# Predicted single and paired replacements in a binder for a DUF222 domain-containing protein

The target is a DUF222 domain-containing protein from Intrasporangiaceae.

Target sequence: MTNASELLDRAAGHLHAAAHQVEKLGDLRDSLSLRAFAGQIRLNAAGLSGDPQPTDNQQVDWSIPEQLQAALDTLDEIPPLEGPPDLPMWAWHVADLVRSAKDIEAR

Starting binder sequence: SLKEAFIRYLMEAYGLSEEEARKWYAGIYAGPEAYKRLSRELALDLLDMIKGVSEEEKREVLKIVDAIVDAKFVQFMEESIEAHEAAVAQ

Every structure and every binding outcome described here was computed by a model; none of it was measured in a laboratory.

1. The first step made the replacement Y35→T in the binder's second helix. In the Y35→T variant, the binder's predicted hold on the target was much weaker, so the starting design was kept. Y35 had packed against the target's L43, W90 and H93 and had hydrogen-bonded to H93. The model could not place T35 reliably, so its new contacts are unknown. Threonine keeps a hydroxyl group but has no aromatic ring, and the likely reason for the loss is that it is too small to cover the same surface.

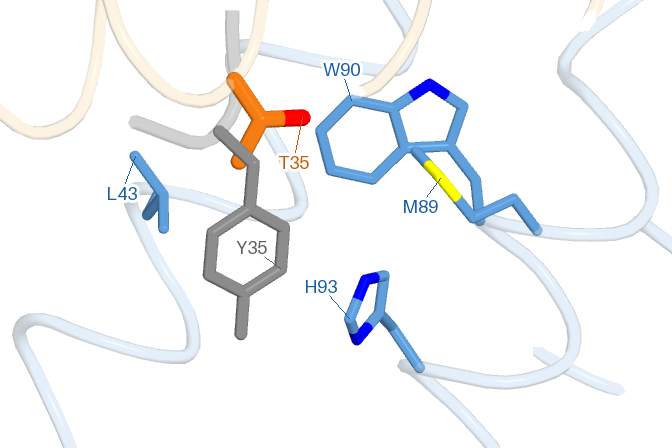
Y35→T in close-up, with the old side chain in gray, the new one in orange and the target's L43, M89, W90 and H93 in blue. These views use one predicted model apiece and draw its polar contacts as dashes; the text goes by what most predictions agree on, which may be fewer bonds.

2. The next replacement was A30→R, also in the second helix. Against the target, A30→R made for a much better binder by prediction, and it was carried forward as the best design so far. A30 had only grazed the target's D86, and R30 settled into no lasting contact of its own. Elsewhere, the binder's K72 gained packing on the target's H93, while Y14 lost its packing on L81. One possible reason is charge: arginine is positive and D86, close by, is negative. The contacts alone do not account for so large a gain.

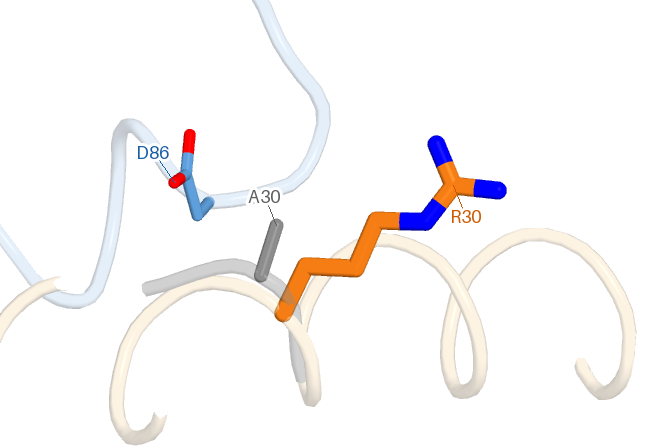
A30→R in close-up, beside the target's D86.

3. Step three replaced S39→R, further along the second helix. Predicted affinity after S39→R stood far below that of the best design so far, which was left as it was. S39 had made only marginal contact with the target's L43. R39 packed against L43 more fully, and the binder's M49 gained packing on the target's L32. On contacts alone this looks like an improvement, so they do not explain the result. A long, charged side chain may simply be a poor fit beside a greasy leucine.

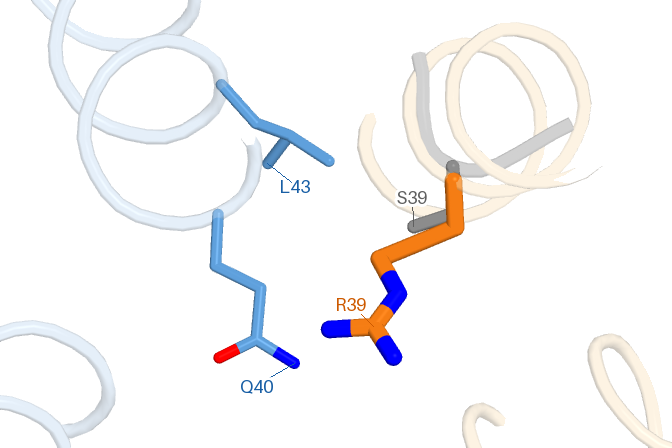
S39→R in close-up, with the target's Q40 and L43.

4. In step four the replacement was Y14→K, in the binder's first helix. Swap in K14 and the binder ended up, by prediction, a much weaker one; the design with R30 stayed in place. Y14 had packed its ring against the target's P80. K14 made no lasting contact with the target at all. This part of the target presents a proline and a leucine, P80 and L81, which offer nothing for a positive charge to pair with. That mismatch probably explains the loss.

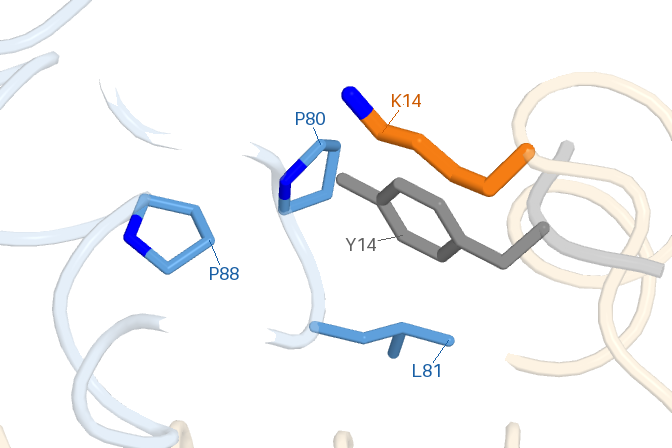
Y14→K in close-up, with the target's P80, L81 and P88.

5. Step five brought L42→Q, in the second helix. In the L42→Q variant, the binder's hold on the target was predicted to be much weaker, and the replacement was dropped. L42 had packed against the target's G39 and Q40. Q42 kept the packing on G39, and its side chain hydrogen-bonded to the backbone of the target's A36. Around it, Y14 gained L81 and Y35 gained a hydrogen bond to H93, but W24 lost P80, L38 lost A46 and K72 lost H93. Glutamine is polar where leucine is greasy, and the new hydrogen bond apparently did not repay the lost packing.

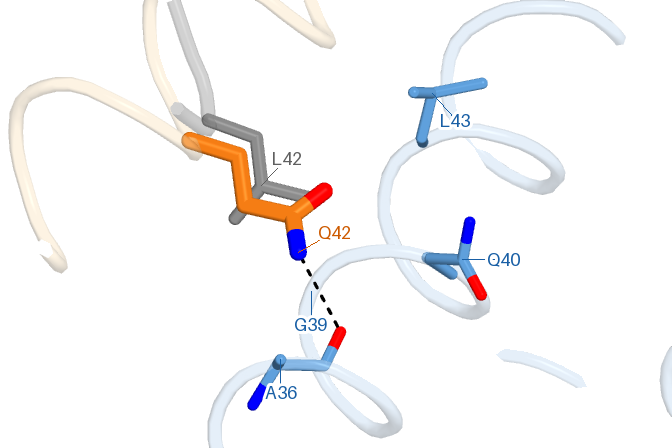
L42→Q in close-up, with the target's A36, G39, Q40 and L43.

6. The sixth replacement, F73→L, fell in the third helix. Against the target, F73→L made for a much worse binder by prediction, so F73 was retained. F73 had packed on the target's M89, and L73 found no lasting contact. Other parts of the interface shifted: the backbone of the binder's G31 hydrogen-bonded to D86, Y35 hydrogen-bonded to H93, and L46 packed on L32, while K72 lost H93. These gains evidently did not make up the difference. Leucine is smaller than phenylalanine and has no ring, which may be why it failed to reach M89.

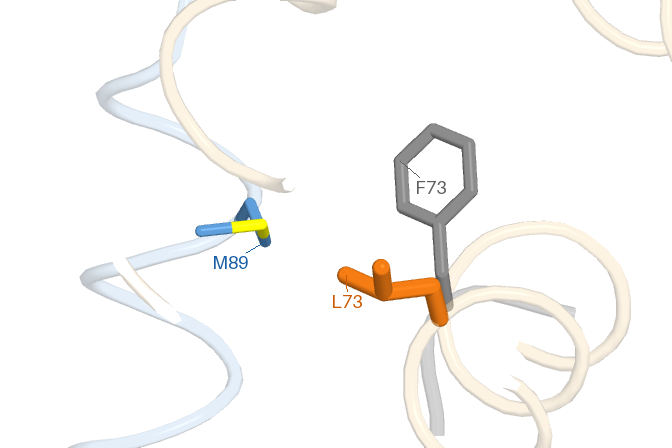
F73→L in close-up, with the target's M89.

7. Step seven made two replacements together, L42→M in the second helix and E79→W in the third. Predicted affinity after the pair stood far below that of the best design so far, and neither was kept. L42 had packed on the target's G39 and Q40, while E79 had both packed on W92 and hydrogen-bonded to it. Neither M42 nor W79 could be placed reliably by the model. The exchange at position 79 removed a charged group that had been bonding to W92, which may have contributed, but the pair does not show which replacement did the harm.

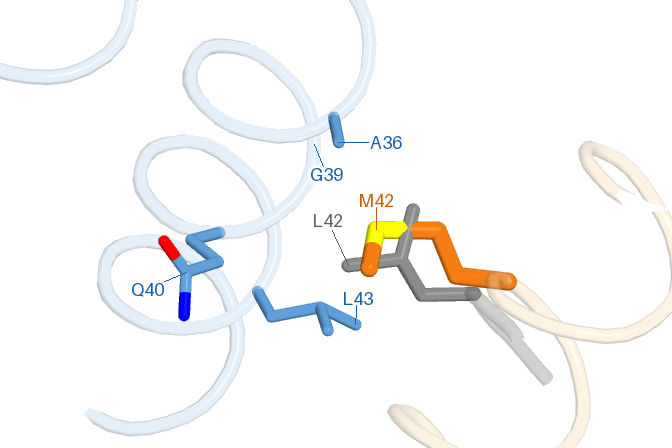
L42→M in close-up, with the target's A36, G39, Q40 and L43.

8. Step eight returned to position 35 with Y35→F. Swap in F35 and the binder ended up weaker by prediction, so the tyrosine stayed. F35 kept all of the packing on the target's L43, W90 and H93 and added M89. The binder's L16 also gained L81, while K72 lost H93 and E79 lost its packing on W92. Phenylalanine differs from tyrosine only in lacking the hydroxyl group. Its absence is the likeliest reason for the drop, since the ring's own contacts were intact. The loss was smaller than the one predicted for T35.

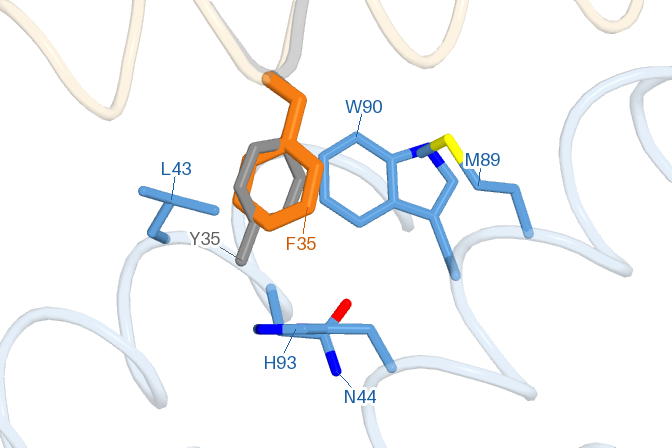
Y35→F in close-up, with the target's L43, N44, M89, W90 and H93.

9. In step nine, Q75→N was made in the third helix. In the Q75→N variant, the binder's hold on the target was predicted to be weaker, and the best design so far was unchanged. Both Q75 and N75 packed on the target's W92, and the binder's L16 even gained contact with L81. The listed contacts therefore do not explain the result. Asparagine carries the same polar group on a shorter side chain, so it may cover the broad face of W92 less completely.

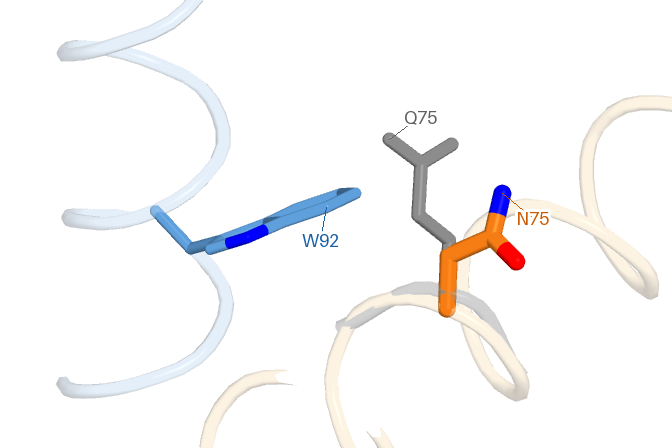
Q75→N in close-up, with the target's W92.

10. Step ten paired L42→T in the second helix with F73→V in the third. Against the target, the pair made for a much worse binder by prediction, and both were set aside. L42 had packed on the target's G39 and Q40, and F73 on M89. The model gave no dependable position for either T42 or V73. Both replacements put a smaller side chain where a larger greasy one had been, so lost packing is a reasonable explanation. How the loss divides between the two positions cannot be told.

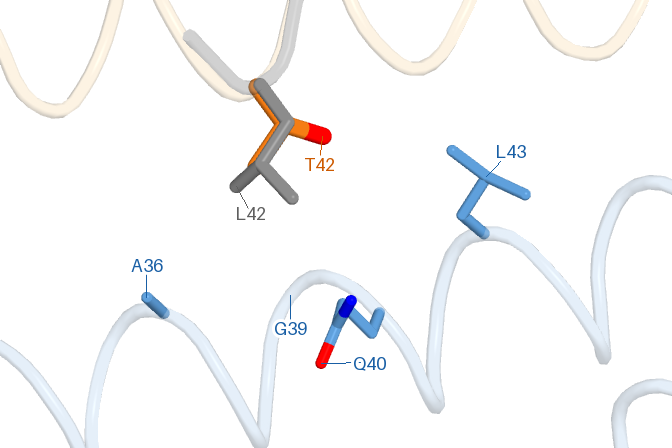
L42→T in close-up, with the target's A36, G39, Q40 and L43.

11. Another pair followed: P32→R in the second helix and F76→V in the third. Predicted affinity after these two replacements stood far below that of the best design so far, which was carried on without them. P32 had packed on the target's M89. F76 had covered more ground, touching P88, M89 and W92. Neither R32 nor V76 could be positioned with any certainty. Valine is much smaller than phenylalanine and has no ring to set against W92, which may be part of the reason, though the arginine could equally have contributed.

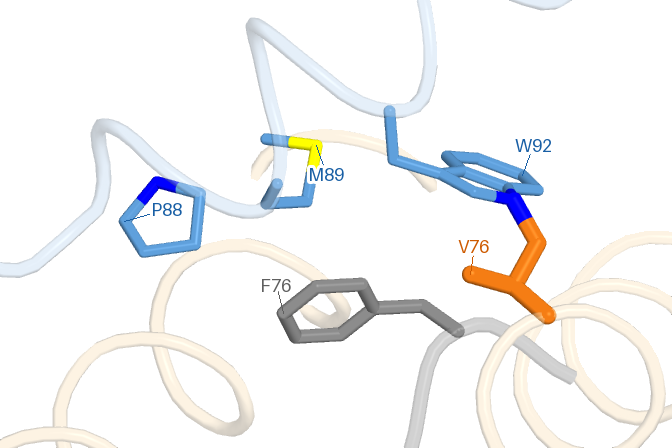
F76→V in close-up, with the target's P88, M89 and W92.

12. Step twelve replaced W24→F in the second helix. Swap in F24 and the binder ended up weaker by prediction, so W24 remained. W24 had packed on the target's P80, L81 and P85. F24 held on to L81 and P85 but lost P80, while the binder's Y14 gained contact with L81. Both side chains are aromatic, but phenylalanine is the smaller. The reduced coverage probably explains the loss.

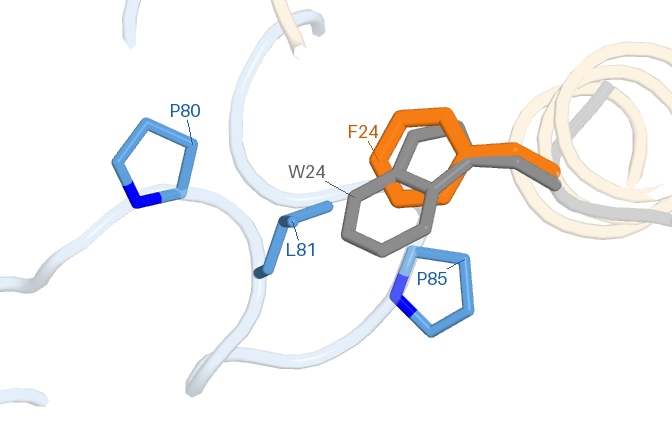
W24→F in close-up, with the target's P80, L81 and P85.

13. At step thirteen the replacement was K72→V, in the third helix. In the K72→V variant, the binder's hold on the target was predicted to be much weaker, and K72 was kept. K72 had packed on the target's W92 and H93 and formed a salt bridge with D96. V72 kept only the packing on W92. Elsewhere, R30 formed a salt bridge with the target's D86, and Y35 hydrogen-bonded to H93, yet neither offset the loss. Valine is short and uncharged, so it can offer D96 nothing, which is the probable reason.

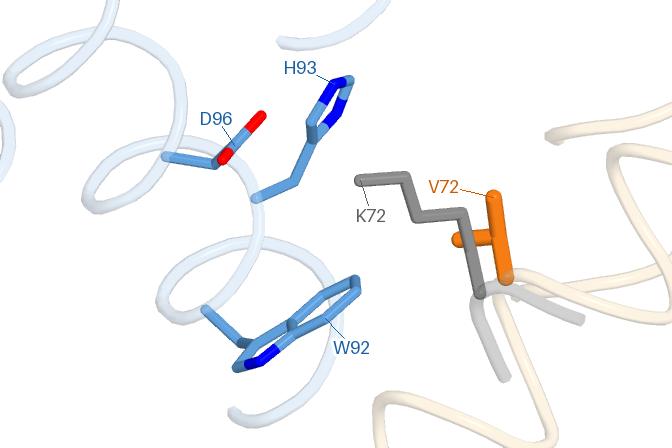
K72→V in close-up, with the target's W92, H93 and D96.

14. Step fourteen combined F76→W and E78→K, both in the third helix. Against the target, the pair made for a better binder by prediction, and both replacements were carried forward in the new best design so far. F76 and W76 packed on the same three target residues, P88, M89 and W92. Neither E78 nor K78 made lasting contact with the target. Y14 gained L81, while W24 lost P80 and K72 lost its salt bridge with D96. Tryptophan's larger aromatic surface may have helped, but the contacts do not settle the matter, and the pair leaves each replacement's share unknown.

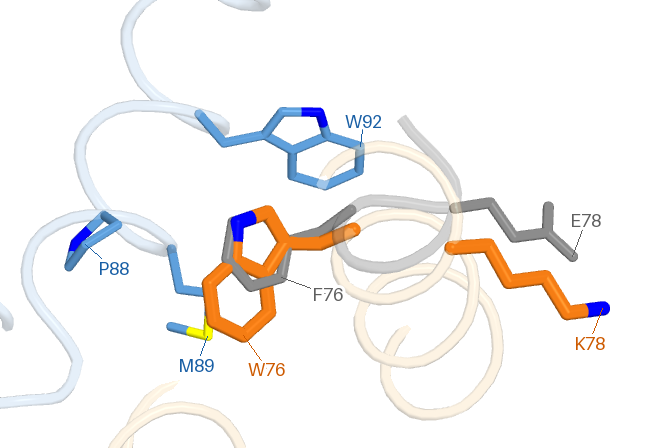
F76→W and E78→K in close-up, with the target's P88, M89 and W92.

15. Step fifteen made W24→M and L46→V together, both in the second helix. Predicted affinity after the pair stood far below that of the best design so far, and neither was adopted. W24 had packed on the target's L81 and P85, whereas M24 only skimmed P85 and P88. V46 kept the contact with A36 that L46 had made, and added L32. M49 also gained L32, and Y14 lost L81. Methionine has no aromatic ring to lay against the prolines, which may matter here, but the two replacements were not separated.

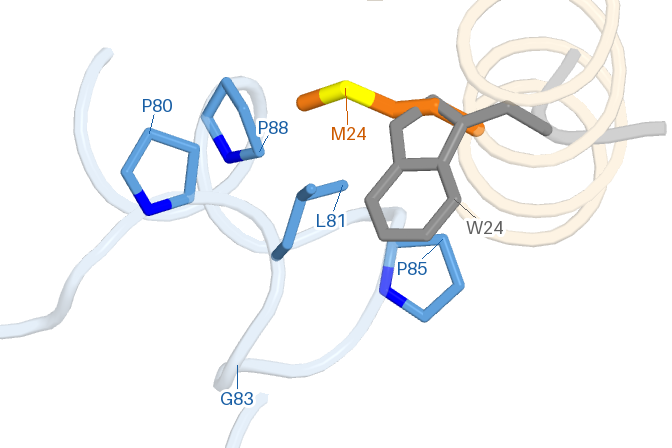
W24→M in close-up, with the target's P80, L81, G83, P85 and P88.

16. Step sixteen came back to position 39 with S39→F. Swap in F39 and the binder ended up much weaker by prediction, so the serine stayed. S39 had made slight contact with the target's L43, and F39 packed on it properly. In exchange, Y14 lost L81 and I50 lost L32. F39 is greasy and R39 was charged, yet both gained contact with L43 and both were predicted to bind far less well. What they share is size, so this spot may have little room for a large side chain.

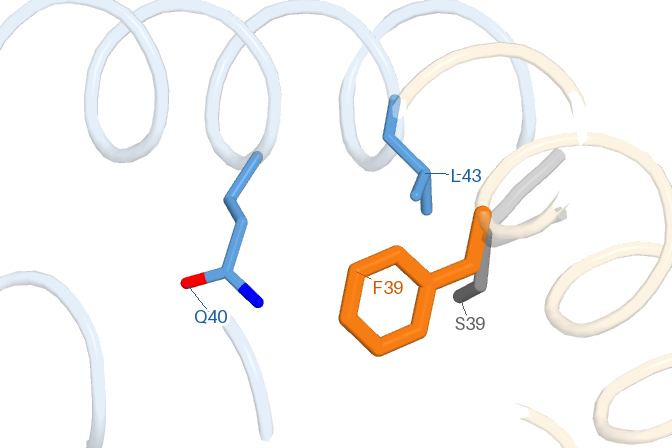
S39→F in close-up, with the target's Q40 and L43.

17. Step seventeen replaced P32→A in the second helix. In the P32→A variant, the binder's hold on the target was predicted to be stronger, and A32 was carried forward in the new best design so far. Proline and alanine alike made only fleeting contact with the target's M89, and the binder's L38 lost its packing on A46. Nothing in these contacts explains the gain. Alanine is the smaller side chain, but whether that is the cause remains open.

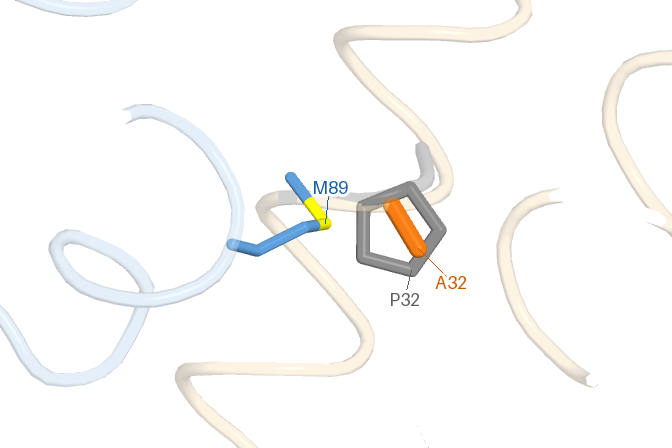
P32→A in close-up, with the target's M89.

18. Step eighteen made a further change at position 35, Y35→D. Against the target, Y35→D made for a binder predicted to be about the same, and the best design so far was kept with its tyrosine. Y35 had packed on the target's L43, W90 and H93. D35 packed only on W90 but hydrogen-bonded to H93. That polar bond may have made up for the packing lost with the ring. F35 had kept the packing without such a bond and was predicted weaker, although it was tried in an earlier version of the design.

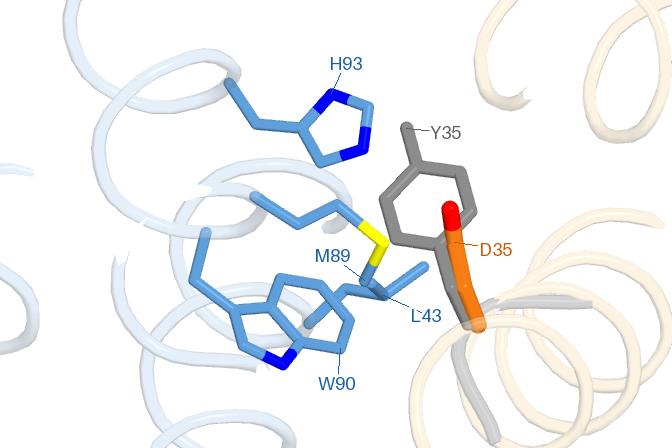
Y35→D in close-up, with the target's L43, M89, W90 and H93.

The overall best was therefore the design from step seventeen, which carries A30→R, F76→W, E78→K and P32→A. It is predicted to bind far better than the starting design, and the model is confident of its interface.

Final binder sequence: SLKEAFIRYLMEAYGLSEEEARKWYAGIYRGAEAYKRLSRELALDLLDMIKGVSEEEKREVLKIVDAIVDAKFVQWMKESIEAHEAAVAQ

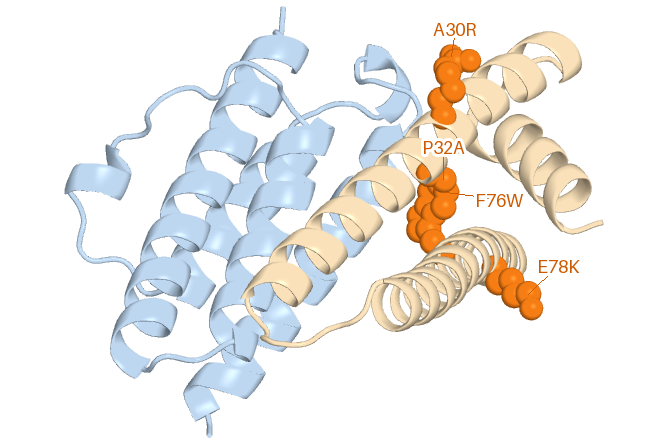
The whole final complex, with the target in pale blue, the binder in pale orange and the side chains that differ from the start as orange spheres.

What this target wants from a binder, as far as the predictions show, is mostly aromatic and greasy surface with a few well-placed polar groups. Around the target's P80, L81 and P85, they favor tyrosine at position 14 and tryptophan at 24. Lysine at 14 lost heavily, and even phenylalanine at 24 cost something.

Near the target's M89 and W92, they favor phenylalanine at 73 and a large aromatic at 76. Tryptophan at 76 was tried only alongside K78, so its own merit is unproven. Lysine at 72 and glutamine at 75 are also favored beside W92. K72 lost its salt bridge with D96 in step fourteen without a predicted penalty overall, so that bond may not be essential.

Position 35 faces the target's L43, W90 and H93, and seems to need both reach and a polar group: tyrosine and aspartate came out level, phenylalanine lower and threonine far lower. Position 42, against G39 and Q40, favors leucine over glutamine; threonine and methionine appeared only in losing pairs.

Position 39 is best kept small, since arginine and phenylalanine both did badly there despite touching L43 more. Arginine at 30, near D86, and alanine at 32 are favored, though their contacts do not fully explain why.

The things to avoid are a charge set against the P80 and L81 patch, shortened side chains beneath W92 and M89, and bulk at position 39. A new contact is not a gain in itself, as position 39 showed twice. I28, L38, M49 and I50 also touch the target but were never replaced, and E79 and L46 changed only within pairs, so their needs remain open.